Side-chain changes in a minibinder against a DUF2750 protein

The target was a DUF2750 domain-containing protein from Thalassospira lucentensis. Its site comprised residues 27–31, 76–84 and 120–130, where nonpolar side chains such as F29, V80, F123 and L127 lay among the acidic E30, E81 and E84 and the basic K124. All structures and outcomes described here were computed, and none was measured.

Target sequence: MSAQTNSTQTNPAPNTDRYTDFLTAVADFEGVWGLYRNGWLIYPGADDQAFCPFFPSQDAAADWEEGAKTGYIPTAITLVELMEGVLPDLAKNNVAAGIFPTRTDGPFLPSHDQLARDLITAFKASLGSK

Starting binder sequence: GIAAAEGIDFEALGTPEEAHATRRYIIRLVVEAAESDDPEERALLPELIRLFEEFLAFEAERFPEGESEEQGRELSRARSESGRLLEILLASA

The 93-residue binder faced the site with helix 2, including R24, I27, R28 and E35, and helix 4, including E81, R84, L85, I88 and L89. Each trial changed the best binder so far, called the incumbent, which was replaced only by a better one.

In the R77Y variant of trial 1, predicted recognition of the target was about equal to that of the incumbent. The helix 4 arginine had rested against target T78, whereas tyrosine found no steady partner, and binder E74 also left target F29. Both contacts appeared dispensable in this design, and the incumbent stayed.

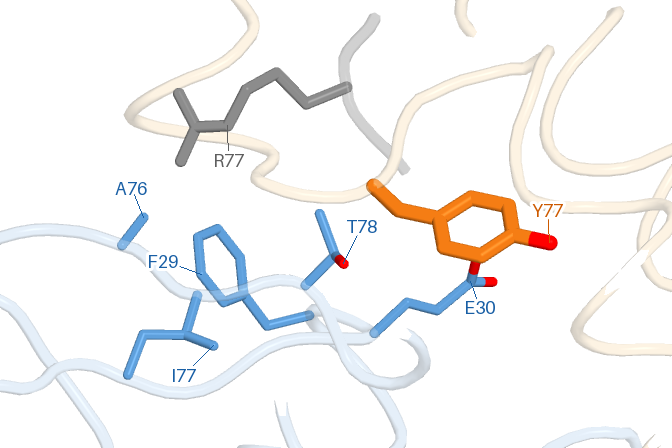
R77Y near target F29, A76 and T78, with the old side chain gray, the new one orange and target residues blue. Each close-up shows one of several predicted models, with close polar atoms joined by dashes; the text counts only contacts that most of the models share.

In comparison to the incumbent, the trial 2 binder carrying I27V+R28K+E70K showed a predicted loss of affinity. The shorter V27 and K28 still touched target L127, but K28 missed target G128, and binder R23 lost its salt bridge to target E30. Position 70 made no steady contact either way. Thinner packing along helix 2 may have been responsible, although no change was isolated.

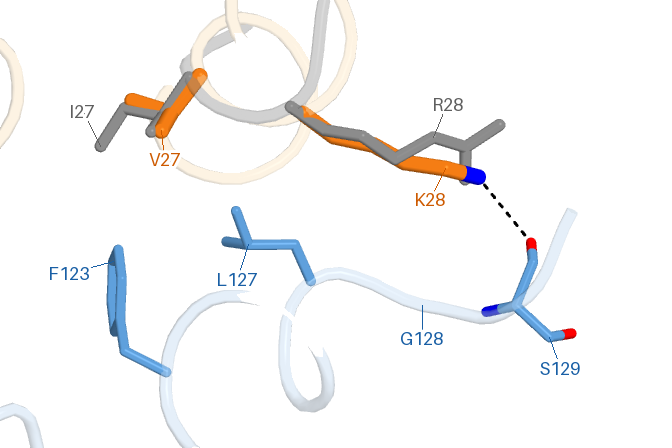
I27V and R28K beside target F123, L127 and G128.

Next to the incumbent, the R84H variant of trial 3 was predicted to bind worse. Histidine preserved the packing against target V80 and E84, but a hydrogen bond replaced the salt bridge to E84. Being shorter and mostly uncharged, it was probably a poorer partner for that carboxylate.

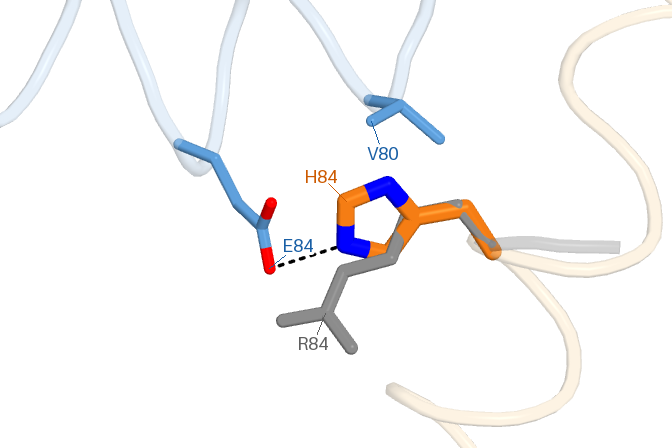
R84H with target V80 and E84.

The binder with E70P+L85R+L89F, in trial 4, was predicted to underperform the incumbent by a wide margin. Both leucines had lain against target F123, but the binder now adopted another pose, with R85 grazing target Y36, G39 and W40 and the F89 backbone hydrogen-bonding to that of target I42. Charge and bulk on a nonpolar face could each have disturbed the fit, as could the helix-breaking proline, which had no steady target contact.

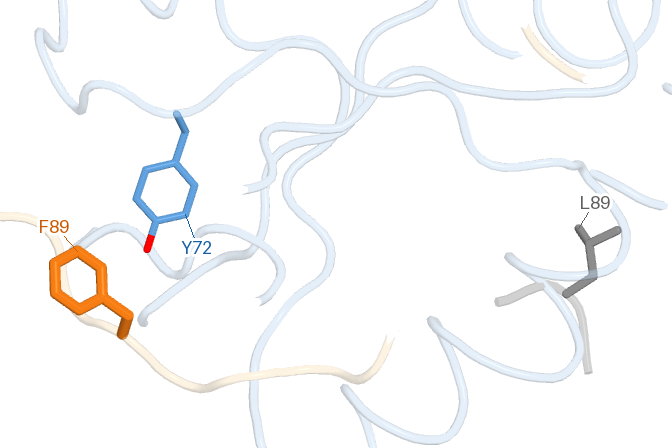
L89F near target Y72, with the old binder laid onto the new pose.

In the R24I+R28K+L89F variant of trial 5, predicted recognition was far poorer than in the incumbent, and the complex could not be modelled with confidence. R24 had formed a salt bridge to target E30 and hydrogen bonds to target A27 and S126, none of which an isoleucine side chain can supply. That was a plausible cause, but the other two changes had also appeared in weaker variants.

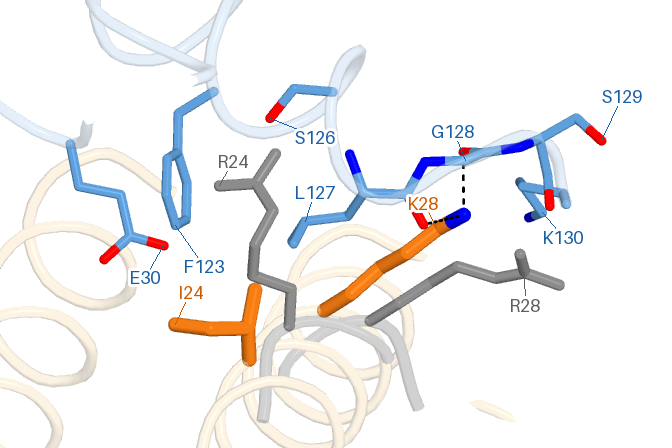
R24I and R28K near target E30, S126 and L127.

In trial 6, L89V brought a predicted gain in affinity and became the incumbent. Valine touched target F123 and K124 just as leucine had, and binder R23 lost its salt bridge to target E30, so the contacts did not explain the gain. A smaller side chain may have let helix 4 sit more comfortably.

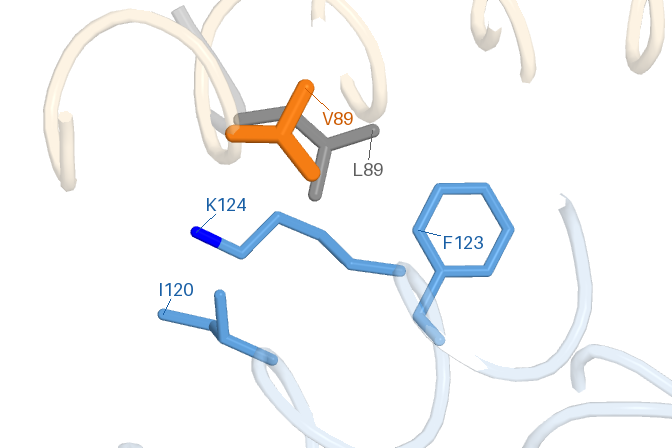
L89V against target I120, F123 and K124.

The E35D+R84Q+S92L variant of trial 7 was predicted to bind far worse than the incumbent. D35 kept the salt bridge to target K124, but neutral Q84 lost target E84 and retained only V80. L92 occupied serine's place against target I120, while binder I88 lost touch with that residue. The missing charge pair and crowding by leucine were both possible causes.

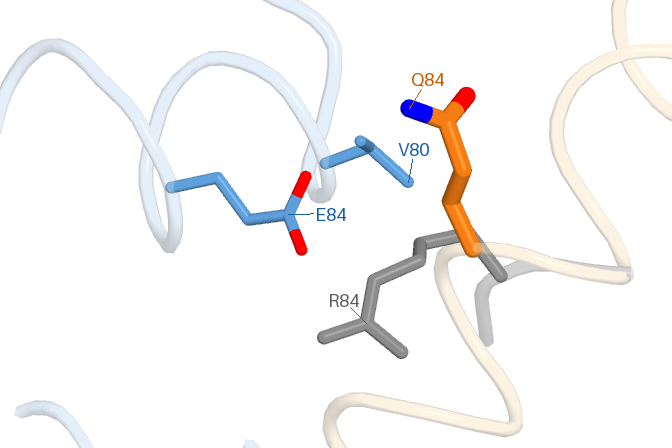
R84Q beside target V80 and E84.

The trial 8 binder, with Q71G+V89L+S92A, underperformed the incumbent in the prediction. L89 and A92 kept their predecessors' partners, but binder I88 again lost target I120. The return to leucine undid the change favored in trial 6, and glycine, though without target contacts, may have loosened helix 4.

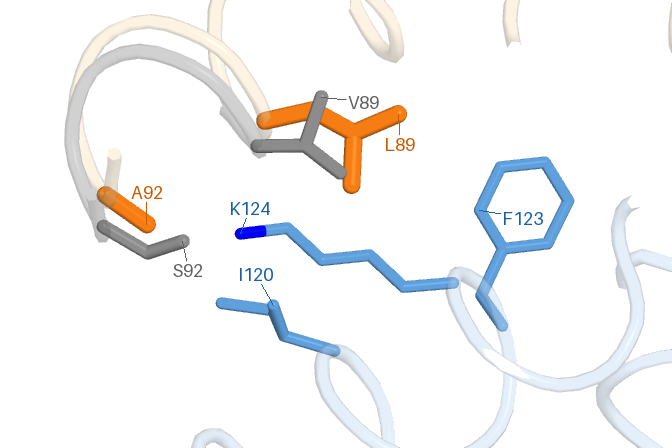
V89L and S92A with target I120, F123 and K124.

In the V31R+E81Q+I88L variant of trial 9, predicted recognition was about equal to the incumbent's, so the changes were not kept. R31 hydrogen-bonded to the backbone of target K124, which valine had only brushed. Q81 traded a hydrogen bond to target T78 for bonds to the target backbone at E30, L79 and V80. However, L88 gave up target M83 and E84, and binder S92 left target I120. Gains and losses may have cancelled.

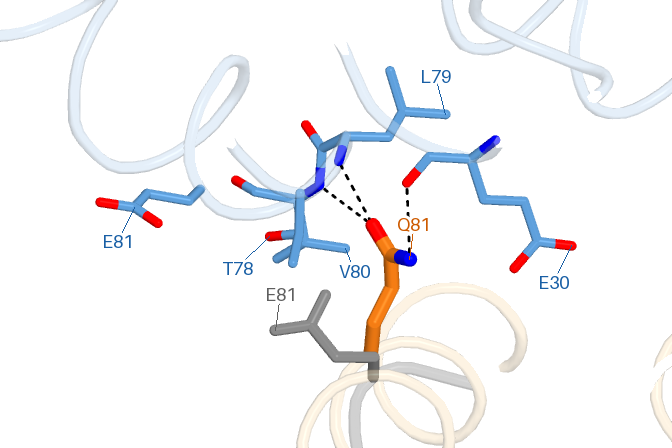
E81Q among target E30, T78, L79 and V80.

Compared with the incumbent, the trial 10 binder carrying I27L+E81L+L85M showed a large predicted loss of affinity. L27 and M85 kept the same nonpolar partners. L81 still touched target T78 and V80 but could not hydrogen-bond to T78, and binder R84 packed less against target E84. These modest differences did not account for so large a loss, though leucine may have suited the polar surroundings of position 81 poorly.

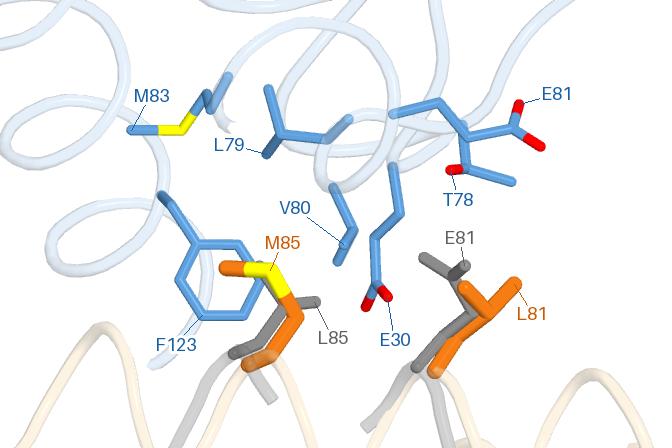
E81L and L85M near target T78, L79, V80 and F123.

The E35F variant of trial 11 was predicted to bind far worse than the incumbent. Glutamate had formed a salt bridge with target K124, while phenylalanine made no steady contact. New bonds from binder R23 to target E30 and from binder R77 to target A76 did not compensate. Because the change stood alone, it gave good grounds to infer that this helix 2 charge pair mattered.

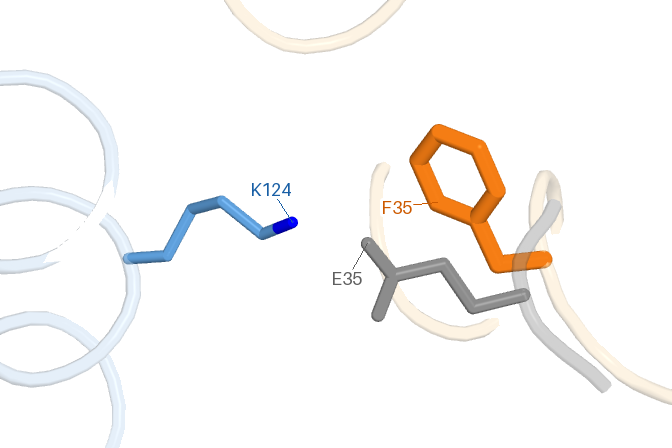
E35F opposite target K124.

In trial 12, the binder with E74F+A78R+E81S was predicted to outbind the incumbent and replaced it. Positions 74 and 78 had lacked steady contacts. Now the F74 ring lay across target F29, G31, A76, I77 and T78, while R78 hydrogen-bonded to the backbone of target F29 and rested on target E30. S81 touched only target V80, but removed an acid from the vicinity of target E81, which binder R77 now reached along with the target A76 backbone. Broader packing and better charge matching probably both helped.

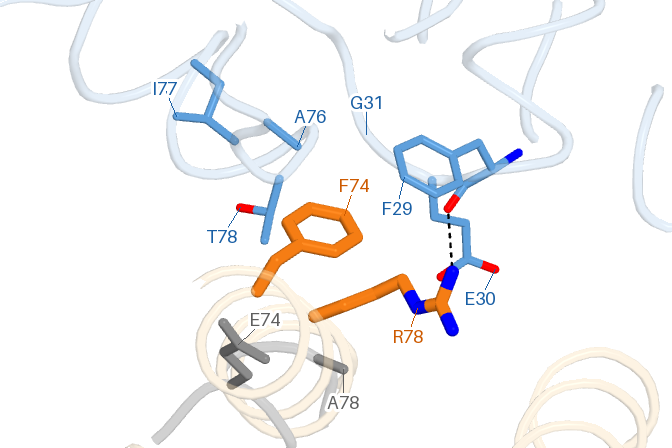
E74F and A78R with target F29, E30, A76 and T78, the old binder laid onto the new pose.

In the G1S+E41R+E69T variant of trial 13, predicted recognition improved, making it the incumbent. None of these positions, two in loops and one in helix 3, touched the target steadily before or after. Binder R28 gained target K130, while binder H20 lost its packing on target E30 and binder R24 its salt bridge to target D28. The contacts offered no clear explanation, though shedding negative charge may have helped against an acidic target.

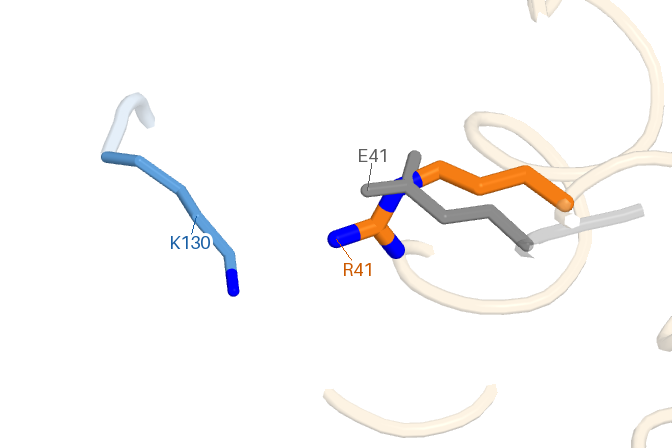
E41R shown with target K130.

The trial 14 binder, carrying H20Y+R28Y+R84V, showed essentially no change in predicted affinity and was not kept. Y20 hydrogen-bonded to target D28 and E30, which histidine had scarcely reached, and binder R24 regained its salt bridge to D28. Y28 held target L127 but exchanged S129 and K130 for G128, and V84 kept only target V80. The salt bridge to target E84 was thus expendable here, perhaps offset by the new bonds.

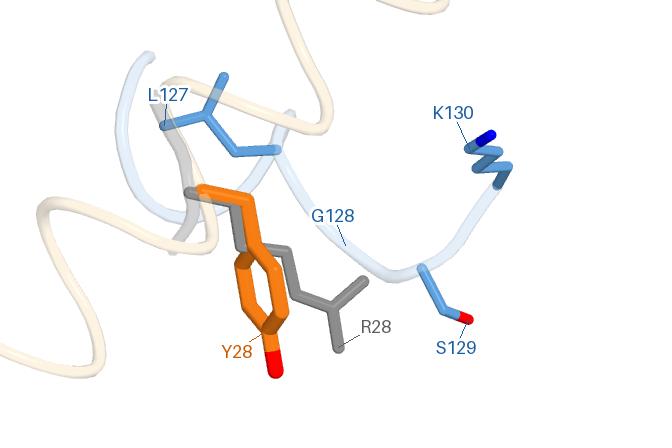
R28Y beside target L127, G128, S129 and K130.

Next to the incumbent, the F74M+R77K+V89I variant of trial 15 was predicted to bind worse. M74 covered most of the ring's patch but missed target G31. K77 kept the salt bridge to target E81 but lost the hydrogen bond to target A76, and I89 added a contact with target I120. Similar chemistry seemingly did not reproduce the fit, though the three effects could not be separated.

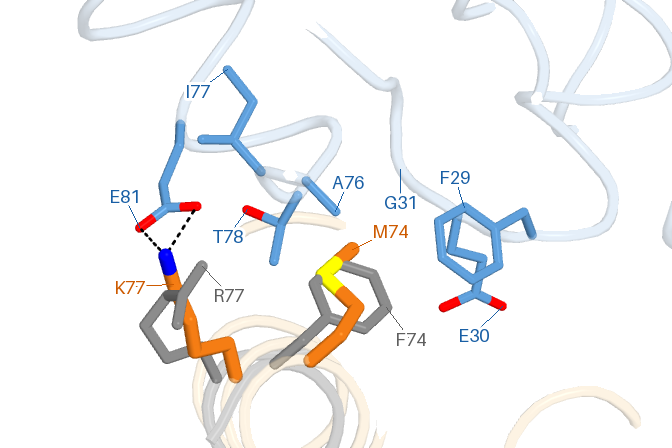
F74M and R77K near target F29, G31, A76 and E81.

The binder with R24M+E35Y+L85Q, in trial 16, was predicted to fall far short of the incumbent, and no reliable pose emerged. The changes removed the charges that had paired with target E30 and K124 and put a polar amide where leucine had met target V80 and F123. Any of these could have undermined the interface.

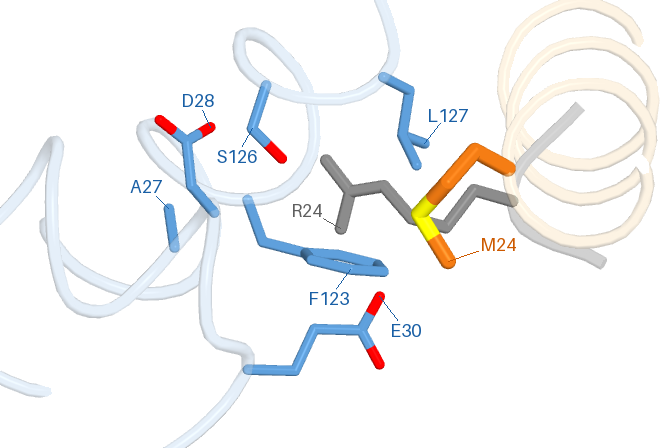
R24M near target A27, E30 and S126, with the variant laid onto the earlier design's pose.

In the V30I+S68D+F74E variant of trial 17, predicted recognition was poorer than in the incumbent. Binder positions 30 and 68 had no steady contacts before or after. E74 retained only target F29 from the ring's broad patch, and binder R77 lost its hydrogen bond to target A76 and its packing on target E81. Loss of the ring was the likeliest cause, though it was not tested alone.

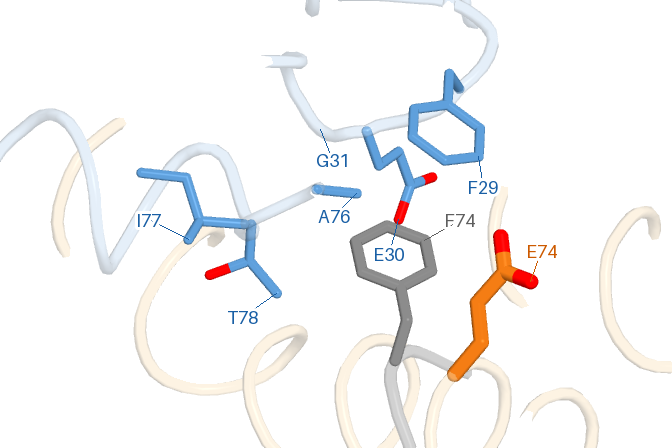
F74E beside target F29, G31, A76, I77 and T78.

The best design was therefore that of trial 13, combining G1S+E41R+E69T+E74F+A78R+E81S+L89V. It was predicted to bind far better than the starting binder, with a confidently modelled interface.

Final binder sequence: SIAAAEGIDFEALGTPEEAHATRRYIIRLVVEAAESDDPERRALLPELIRLFEEFLAFEAERFPEGESTEQGRFLSRRRSSSGRLLEIVLASA

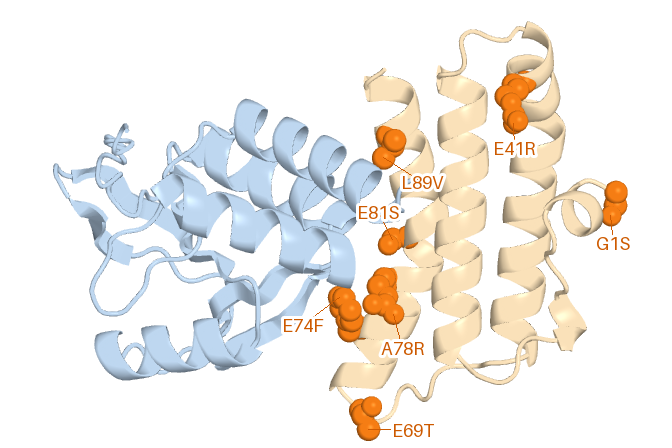
The final complex, with the target pale blue, the binder pale orange and side chains that differ from the start as orange spheres.

For this target, the predictions favored a nonpolar center bordered by matched charges. Binder I27, L85, I88 and V89 covered target V80, M83, I120, F123 and L127, with valine preferred to leucine at 89. Around them, the favored residues were glutamate at 35 for target K124, arginine at 24 for target E30 and the nearby backbone, and arginine at 84 for target E84, although the last could be spared in one combination. Mostly on evidence from grouped changes, the predictions also favored an aromatic ring at 74 over target F29 and A76–T78, arginines at 77 and 78 to reach the target backbone, and serine at 81. They disfavored an aromatic residue at 35 and histidine at 84 and, less certainly, a nonpolar residue at 24, leucine at 81, a polar residue at 85 and added bulk at 89 or 92.